The binder covered a surface of strands and adjoining loops on large ribosomal subunit protein bL21 from Alphaproteobacteria, where hydrophobic side chains lay alongside polar and basic ones. All structures and binding outcomes described here were predicted by computer, and none was measured.

Target sequence: MFAVIKTGGKQYRVAANDVITIAKLEGEAGTAVTFGEVLLYADGEGATQVGAPTVSGISVAGEIVAQKRGPKIIAFKKRRRQNSRRKRGHRQDFTVVRVTGISAA

Starting design, a 75-residue minibinder: HHHHHLSLAEKLDTVKIWVDIIGELTPKAGKRIIRIIKSDKGYSDKEKIRMIKSTIKTLPRNIRLIGKKIKDILQ

The starting design met the target through helices 1 and 4. On helix 1, Thr14 and Ile17 rested against target Gln11, while Trp18 hydrogen-bonded to that glutamine and lay against target Val4, Leu39 and Leu40. Further along, binder Ile21 contacted target Phe2 and Leu40, and binder Glu24 formed a salt bridge with target Arg13. On helix 4, Leu65 touched target Val50, Ile66 touched target Leu40 and Val50, and Lys69 hydrogen-bonded to the backbone of target Gly51 and Pro53. Each step introduced one or more mutations into the best binder so far, termed the parent, and was compared with it.

In step 1, p.Trp18Met gave a large predicted loss of binding. The tryptophan had combined nonpolar contact with target Val4, Leu39 and Leu40 with a hydrogen bond to target Gln11, whereas the methionine variant could not be placed reliably on the target. Methionine has neither the broad face nor the NH donor of an indole ring, and either absence could have mattered. Trp18 was kept.

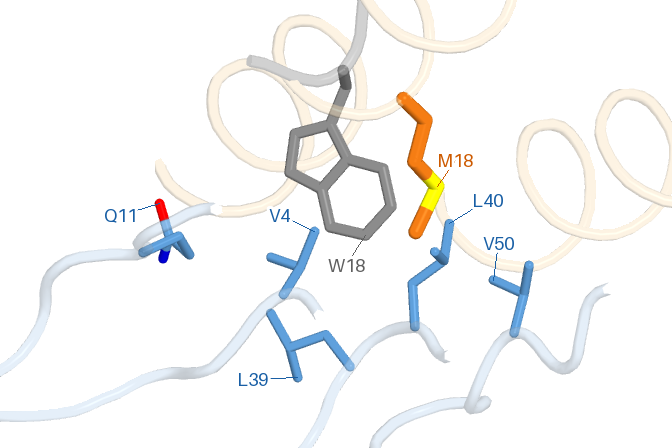
Binder mutation p.Trp18Met, with the old side chain in gray, the new one in orange, and target Val4, Gln11, Leu39, Leu40 and Val50 in blue. These views use one predicted model apiece and draw its polar contacts as dashes; only those that persist from model to model count as bonds in the text.

The step 2 variant, p.Ile17Val, was predicted to bind more weakly and was discarded. Binder residue 17 exchanged its contact with target Gln11 for one with target Val4, while binder Ile73 came to lie against the glutamine. Valine is one carbon smaller, and the rearranged contacts apparently did not make up for the fit of isoleucine.

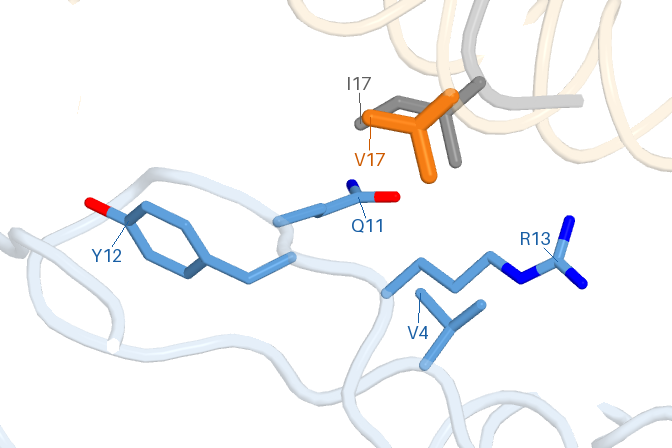
Binder p.Ile17Val beside target Val4, Gln11, Tyr12 and Arg13.

At the same position, p.Ile17Tyr in step 3 was expected to yield a far weaker binder. Where isoleucine had sat against target Gln11, tyrosine left the complex without a well-defined arrangement. Its ring was probably too bulky for the space. With both a smaller and a larger residue faring worse, the site appeared selective for size and shape, and Ile17 stayed.

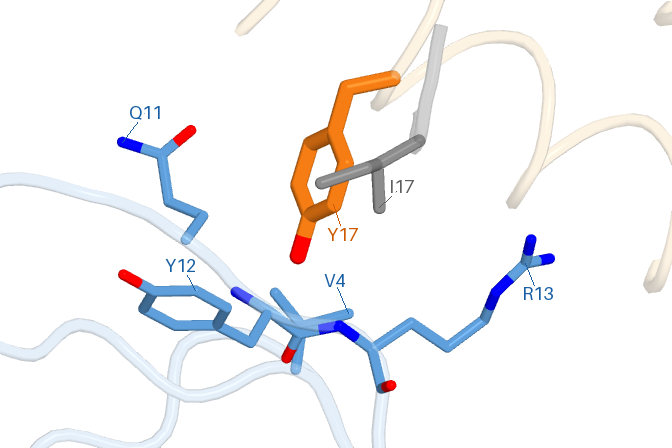
Binder p.Ile17Tyr with target Val4, Gln11, Tyr12 and Arg13.

Step 4 introduced p.Leu25Lys and produced a predicted gain. The leucine, on helix 1, had made no lasting contact with the target, but the lysine lay against target Thr48 and hydrogen-bonded to it. A long side chain with a polar tip plausibly suited this threonine, extending the interface by a bond that leucine cannot form. This variant became the parent.

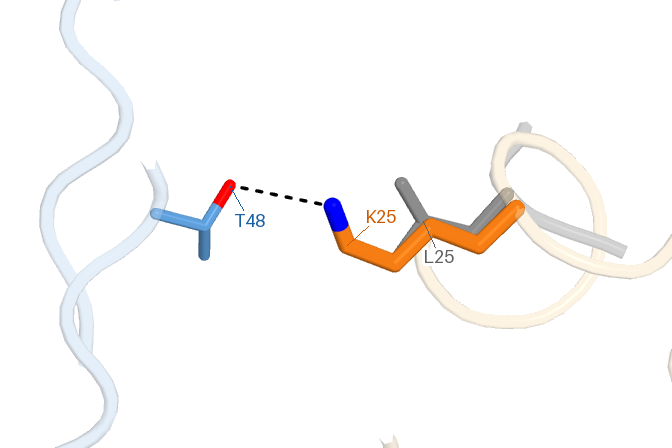
Binder p.Leu25Lys next to target Thr48.

In step 5, p.Ile34Met + p.Ile52Leu + p.Leu65Ala was predicted to bind more tightly, and all three mutations were carried forward. Binder positions 34 and 52, on helices 2 and 3, had no persistent target contact before or after, and alanine at position 65 touched target Val50 as leucine had. The contacts did not explain the improvement, nor could any one mutation be credited.

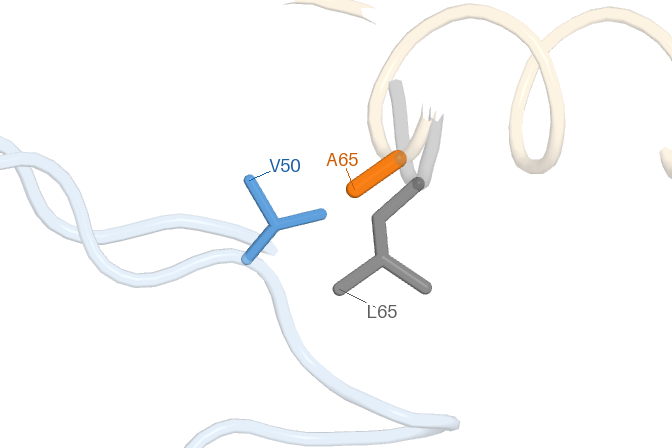
Binder p.Leu65Ala next to target Val50.

With p.Glu47Gln in step 6, predicted binding was essentially unchanged. Neither side chain at this helix 3 position engaged the target, so the negative charge seemed to matter little to the interface. The parent was retained.

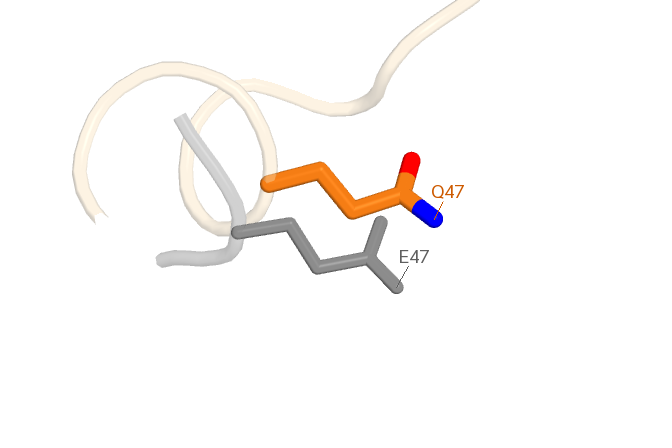
Binder p.Glu47Gln, with no target residue near enough to be drawn.

Step 7 combined p.Lys25Leu + p.Met34Lys + p.Ala65Asn, for a predicted loss. Restoring leucine at binder position 25 removed the hydrogen bond to target Thr48 and left only a glancing contact. Binder residue 34 remained off the interface, and Asn65 still met target Val50. The lost hydrogen bond was a likely contributor in view of step 4, although the other mutations may have added to the effect. None was kept.

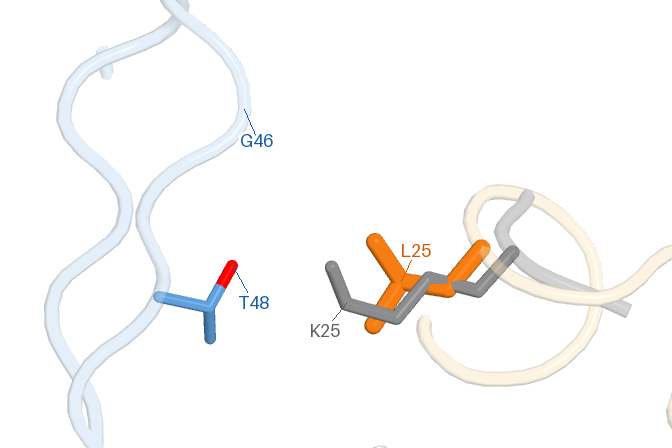
Binder p.Lys25Leu near target Gly46 and Thr48.

In step 8, p.Ala65Arg made no appreciable difference to predicted binding and was not adopted. Arginine contacted target Val50 just as alanine had. Its aliphatic stem may have supplied that contact while the charged end stayed in solvent, which suggested that this position did not require a small residue.

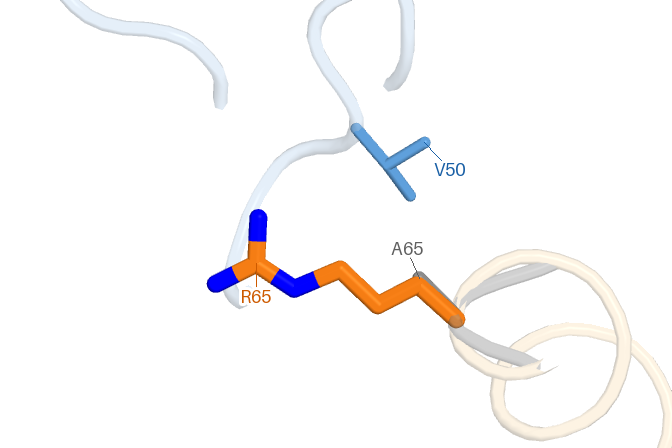
Binder p.Ala65Arg beside target Val50.

The step 9 design, p.Asp13Glu + p.Tyr43Phe + p.Lys69Ile, was expected to be a weaker binder. In the parent, Lys69 had lain along target Val50 and hydrogen-bonded to the backbone of target Gly51 and Pro53; isoleucine merely grazed target Leu39, Val50 and Gly51. Binder positions 13 and 43 had no stable target contact in either form. Elsewhere, binder Ile66 shifted from target Leu40 to Val50, and binder Glu10 gained a salt bridge with target Lys10. Losing the backbone hydrogen bonds seemed the likeliest cause, though the mutations were not separated. The parent stood.

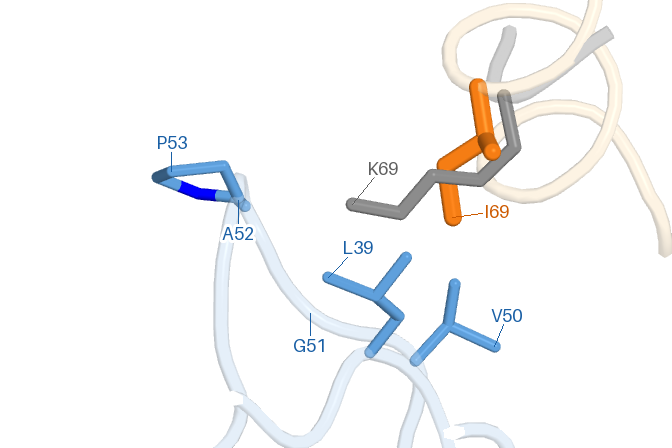
Binder p.Lys69Ile among target Leu39, Val50, Gly51, Ala52 and Pro53.

Step 10, p.Lys25Leu + p.Leu52Ile + p.Lys69Ala, resulted in a predicted loss and was set aside. Binder Leu25 and Ala69 made no sustained contact with the target, so the hydrogen bonds to target Thr48, Gly51 and Pro53 were all gone. Binder residue 52 again lay outside the interface. The outcome was consistent with a role for the two lysines, but did not show how much each contributed.

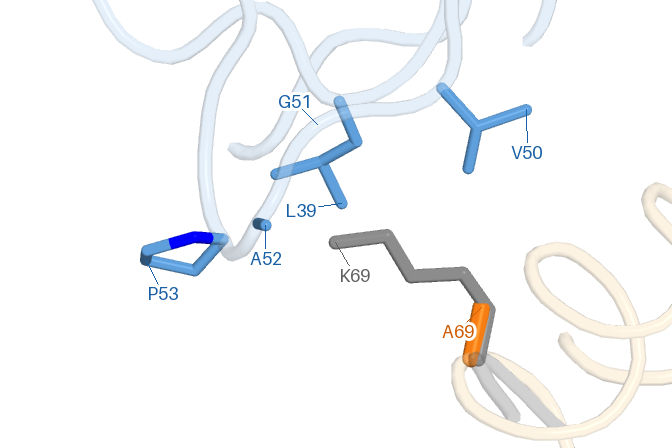
Binder p.Lys69Ala with target Leu39, Val50, Gly51, Ala52 and Pro53.

In step 11, p.Tyr43Leu was predicted to bind about as well as the parent, which remained in place. This binder loop residue formed no regular contact with the target as either tyrosine or leucine, and its aromatic ring appeared dispensable.

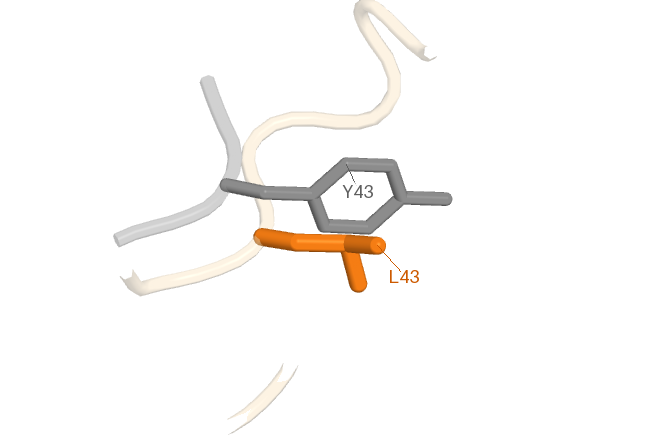
Binder p.Tyr43Leu, with no target residue within drawing range.

The mutation p.Lys69Asp, in step 12, caused a large predicted loss. The lysine's contacts with target Val50, Gly51 and Pro53 gave way to a complex with no dependable orientation. Lysine can donate hydrogen bonds to backbone carbonyl oxygens, whereas aspartate is short, lacks a side-chain donor and would tend to repel them. This single mutation supported the reading of steps 9 and 10, and Lys69 was preserved.

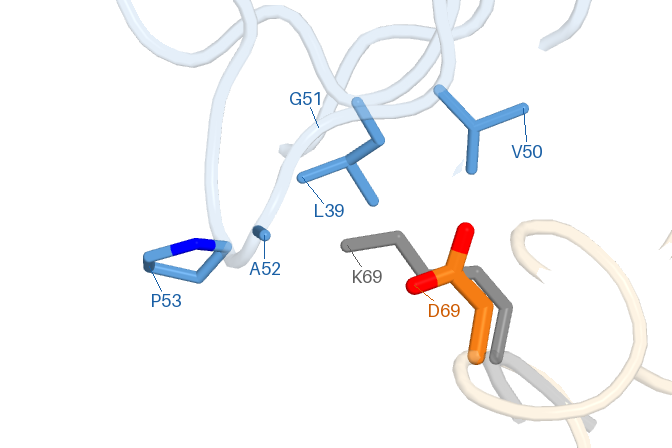
Binder p.Lys69Asp, superimposed on the parent's pose, with target Leu39, Val50, Gly51, Ala52 and Pro53.

In step 13, p.Glu10Asn + p.Ile21Val + p.Ala65Ile was predicted to bind much more weakly and was rejected. Binder residue 10 had no settled target partner before or after, Val21 still touched target Phe2 and Leu40, and Ile65 still touched target Val50. Binder Ile17 and Glu24 gained contacts with target Val4 and Phe2, respectively, while binder Ile66 lost its contact with target Leu40. Valine may have filled the hydrophobic patch less fully, but these modest shifts did not account for so large an effect.

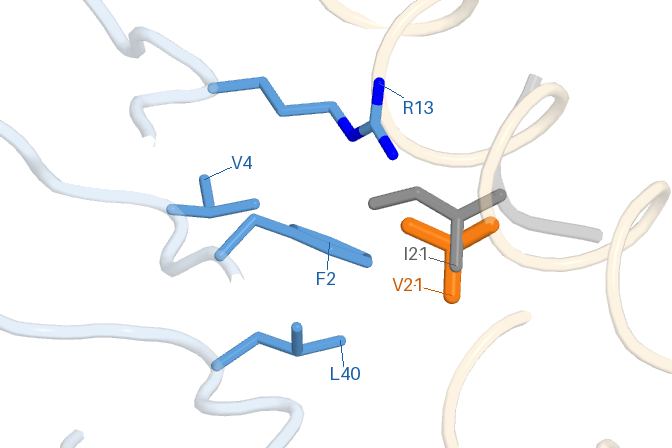
Binder p.Ile21Val beside target Phe2, Val4, Arg13 and Leu40.

Step 14 tested p.Ile21Trp, which was expected to make a far weaker binder. Isoleucine had nestled against target Phe2 and Leu40, and no convincing binding mode emerged with tryptophan. Hydrophobicity alone therefore seemed insufficient here, with the large indole probably crowding the space between helix 1 and the target's strands. Ile21 was retained.

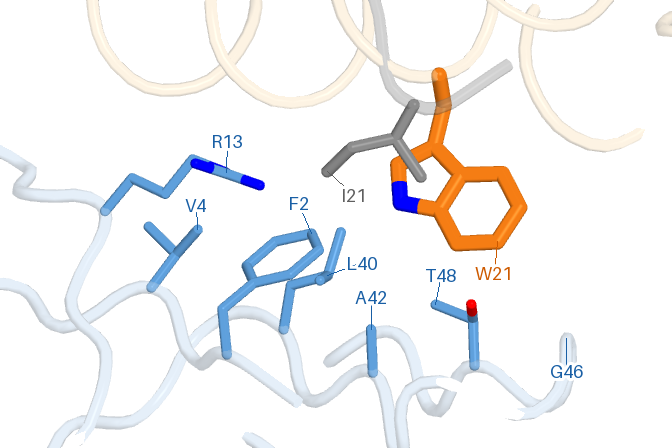
Binder p.Ile21Trp among target residues including Phe2, Val4, Arg13 and Leu40.

In step 15, p.Leu8Pro brought a predicted gain and defined a new parent. Neither leucine nor proline held a contact with the target, but nearby binder Glu10 acquired a salt bridge with target Lys10. Proline restricts the backbone and is often accommodated near the start of a helix, so it may have adjusted this end of helix 1 in favor of the ion pair. That explanation remained tentative, since the same bridge had accompanied a predicted loss in step 9.

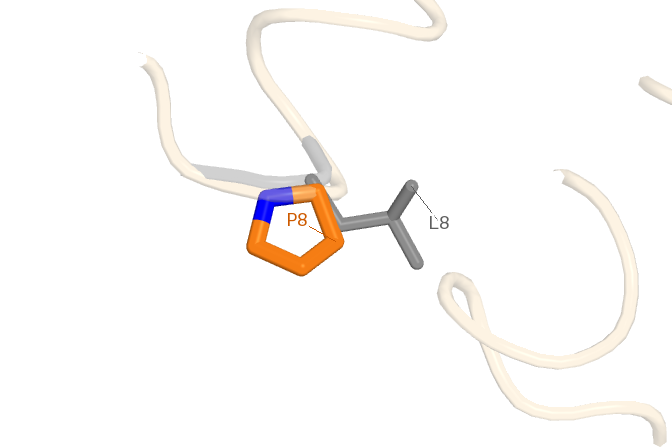
Binder p.Leu8Pro, with no target residue close enough to appear.

For p.Glu10Asp + p.Ile66Val + p.Ile73Arg in step 16, the predicted loss was large. In the parent, Glu10 had paired with target Lys10, while Ile66 and Ile73 on helix 4 only brushed target Val50 and Gln11, respectively. The variant's position on the target was uncertain. The shorter aspartate might have strained the salt bridge, the arginine might have been repelled by target Lys10, or replacing two isoleucines might have disturbed the binder's own packing. These possibilities could not be distinguished, and the combination was dropped.

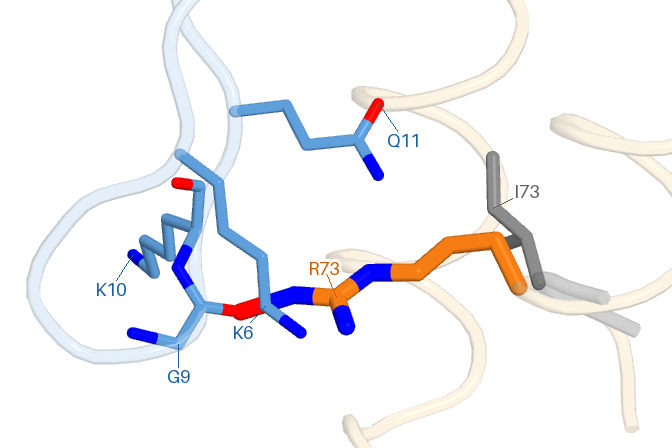
Binder p.Ile73Arg near target Lys6, Gly9, Lys10 and Gln11.

The step 17 variant, p.Ile21Glu + p.Glu24Trp + p.Lys69Trp, was predicted to bind far more weakly and did not replace the parent. No reliable complex was obtained. The mutations put a charge where binder Ile21 had met target Phe2 and Leu40, removed the acidic partner of target Arg13, and substituted a bulky ring for the lysine bonded to target Gly51 and Pro53. Each was chemically a plausible liability, but their individual effects were unresolved.

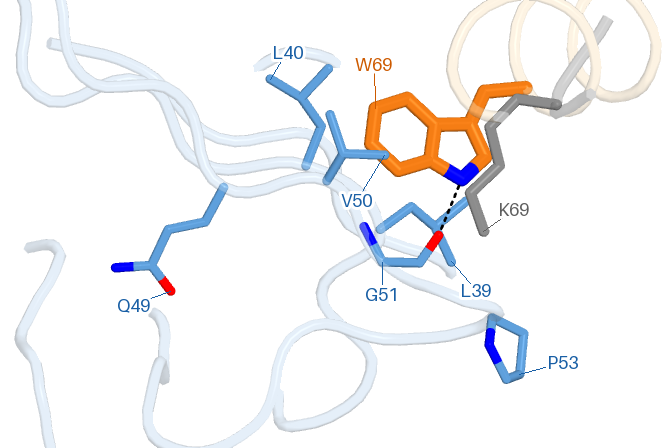
Binder p.Lys69Trp with target Leu39, Leu40, Gln49, Val50, Gly51 and Pro53.

The best design overall was that of step 15. It carried p.Leu8Pro + p.Leu25Lys + p.Ile34Met + p.Ile52Leu + p.Leu65Ala, had a confidently modelled interface, and was predicted to bind far more tightly than the starting design.

Final design: HHHHHLSPAEKLDTVKIWVDIIGEKTPKAGKRIMRIIKSDKGYSDKEKIRMLKSTIKTLPRNIRAIGKKIKDILQ

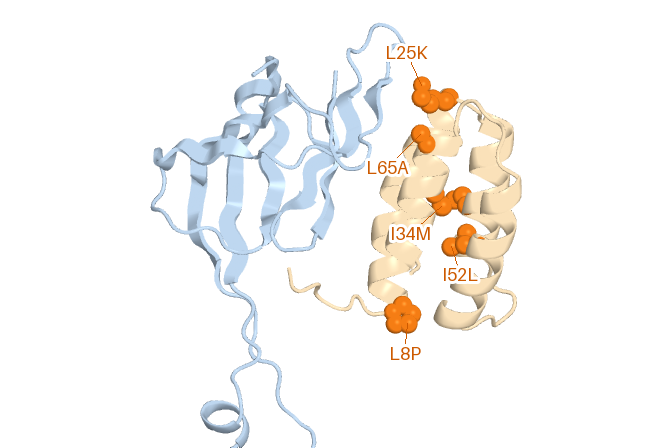
The whole final complex, with the target in pale blue, the binder in pale orange, and side chains that differ from the start as orange spheres.

Taken together, the predictions favored a closely fitted hydrophobic center on binder helix 1: tryptophan at position 18 to cover target Val4, Leu39 and Leu40 and hydrogen-bond to Gln11, with isoleucines at position 17, against target Gln11, and position 21, against target Phe2 and Leu40. Around this center they favored long hydrogen-bond donors, namely binder Lys69 for the backbone of target Gly51 and Pro53, and binder Lys25 for target Thr48. Proline was preferred to leucine at binder position 8, apparently for indirect reasons. The best design also paired its Glu10 and Glu24 with target Lys10 and Arg13 and set its Thr14 against target Gln11, although none of these three was mutated alone. Binder position 65 accepted alanine or arginine against target Val50, and positions 43 and 47 tolerated the single mutations tried. The predictions argued against replacing Trp18 with methionine, shortening Ile17, placing large aromatic residues at position 17 or 21, and giving up Lys69, above all for aspartate.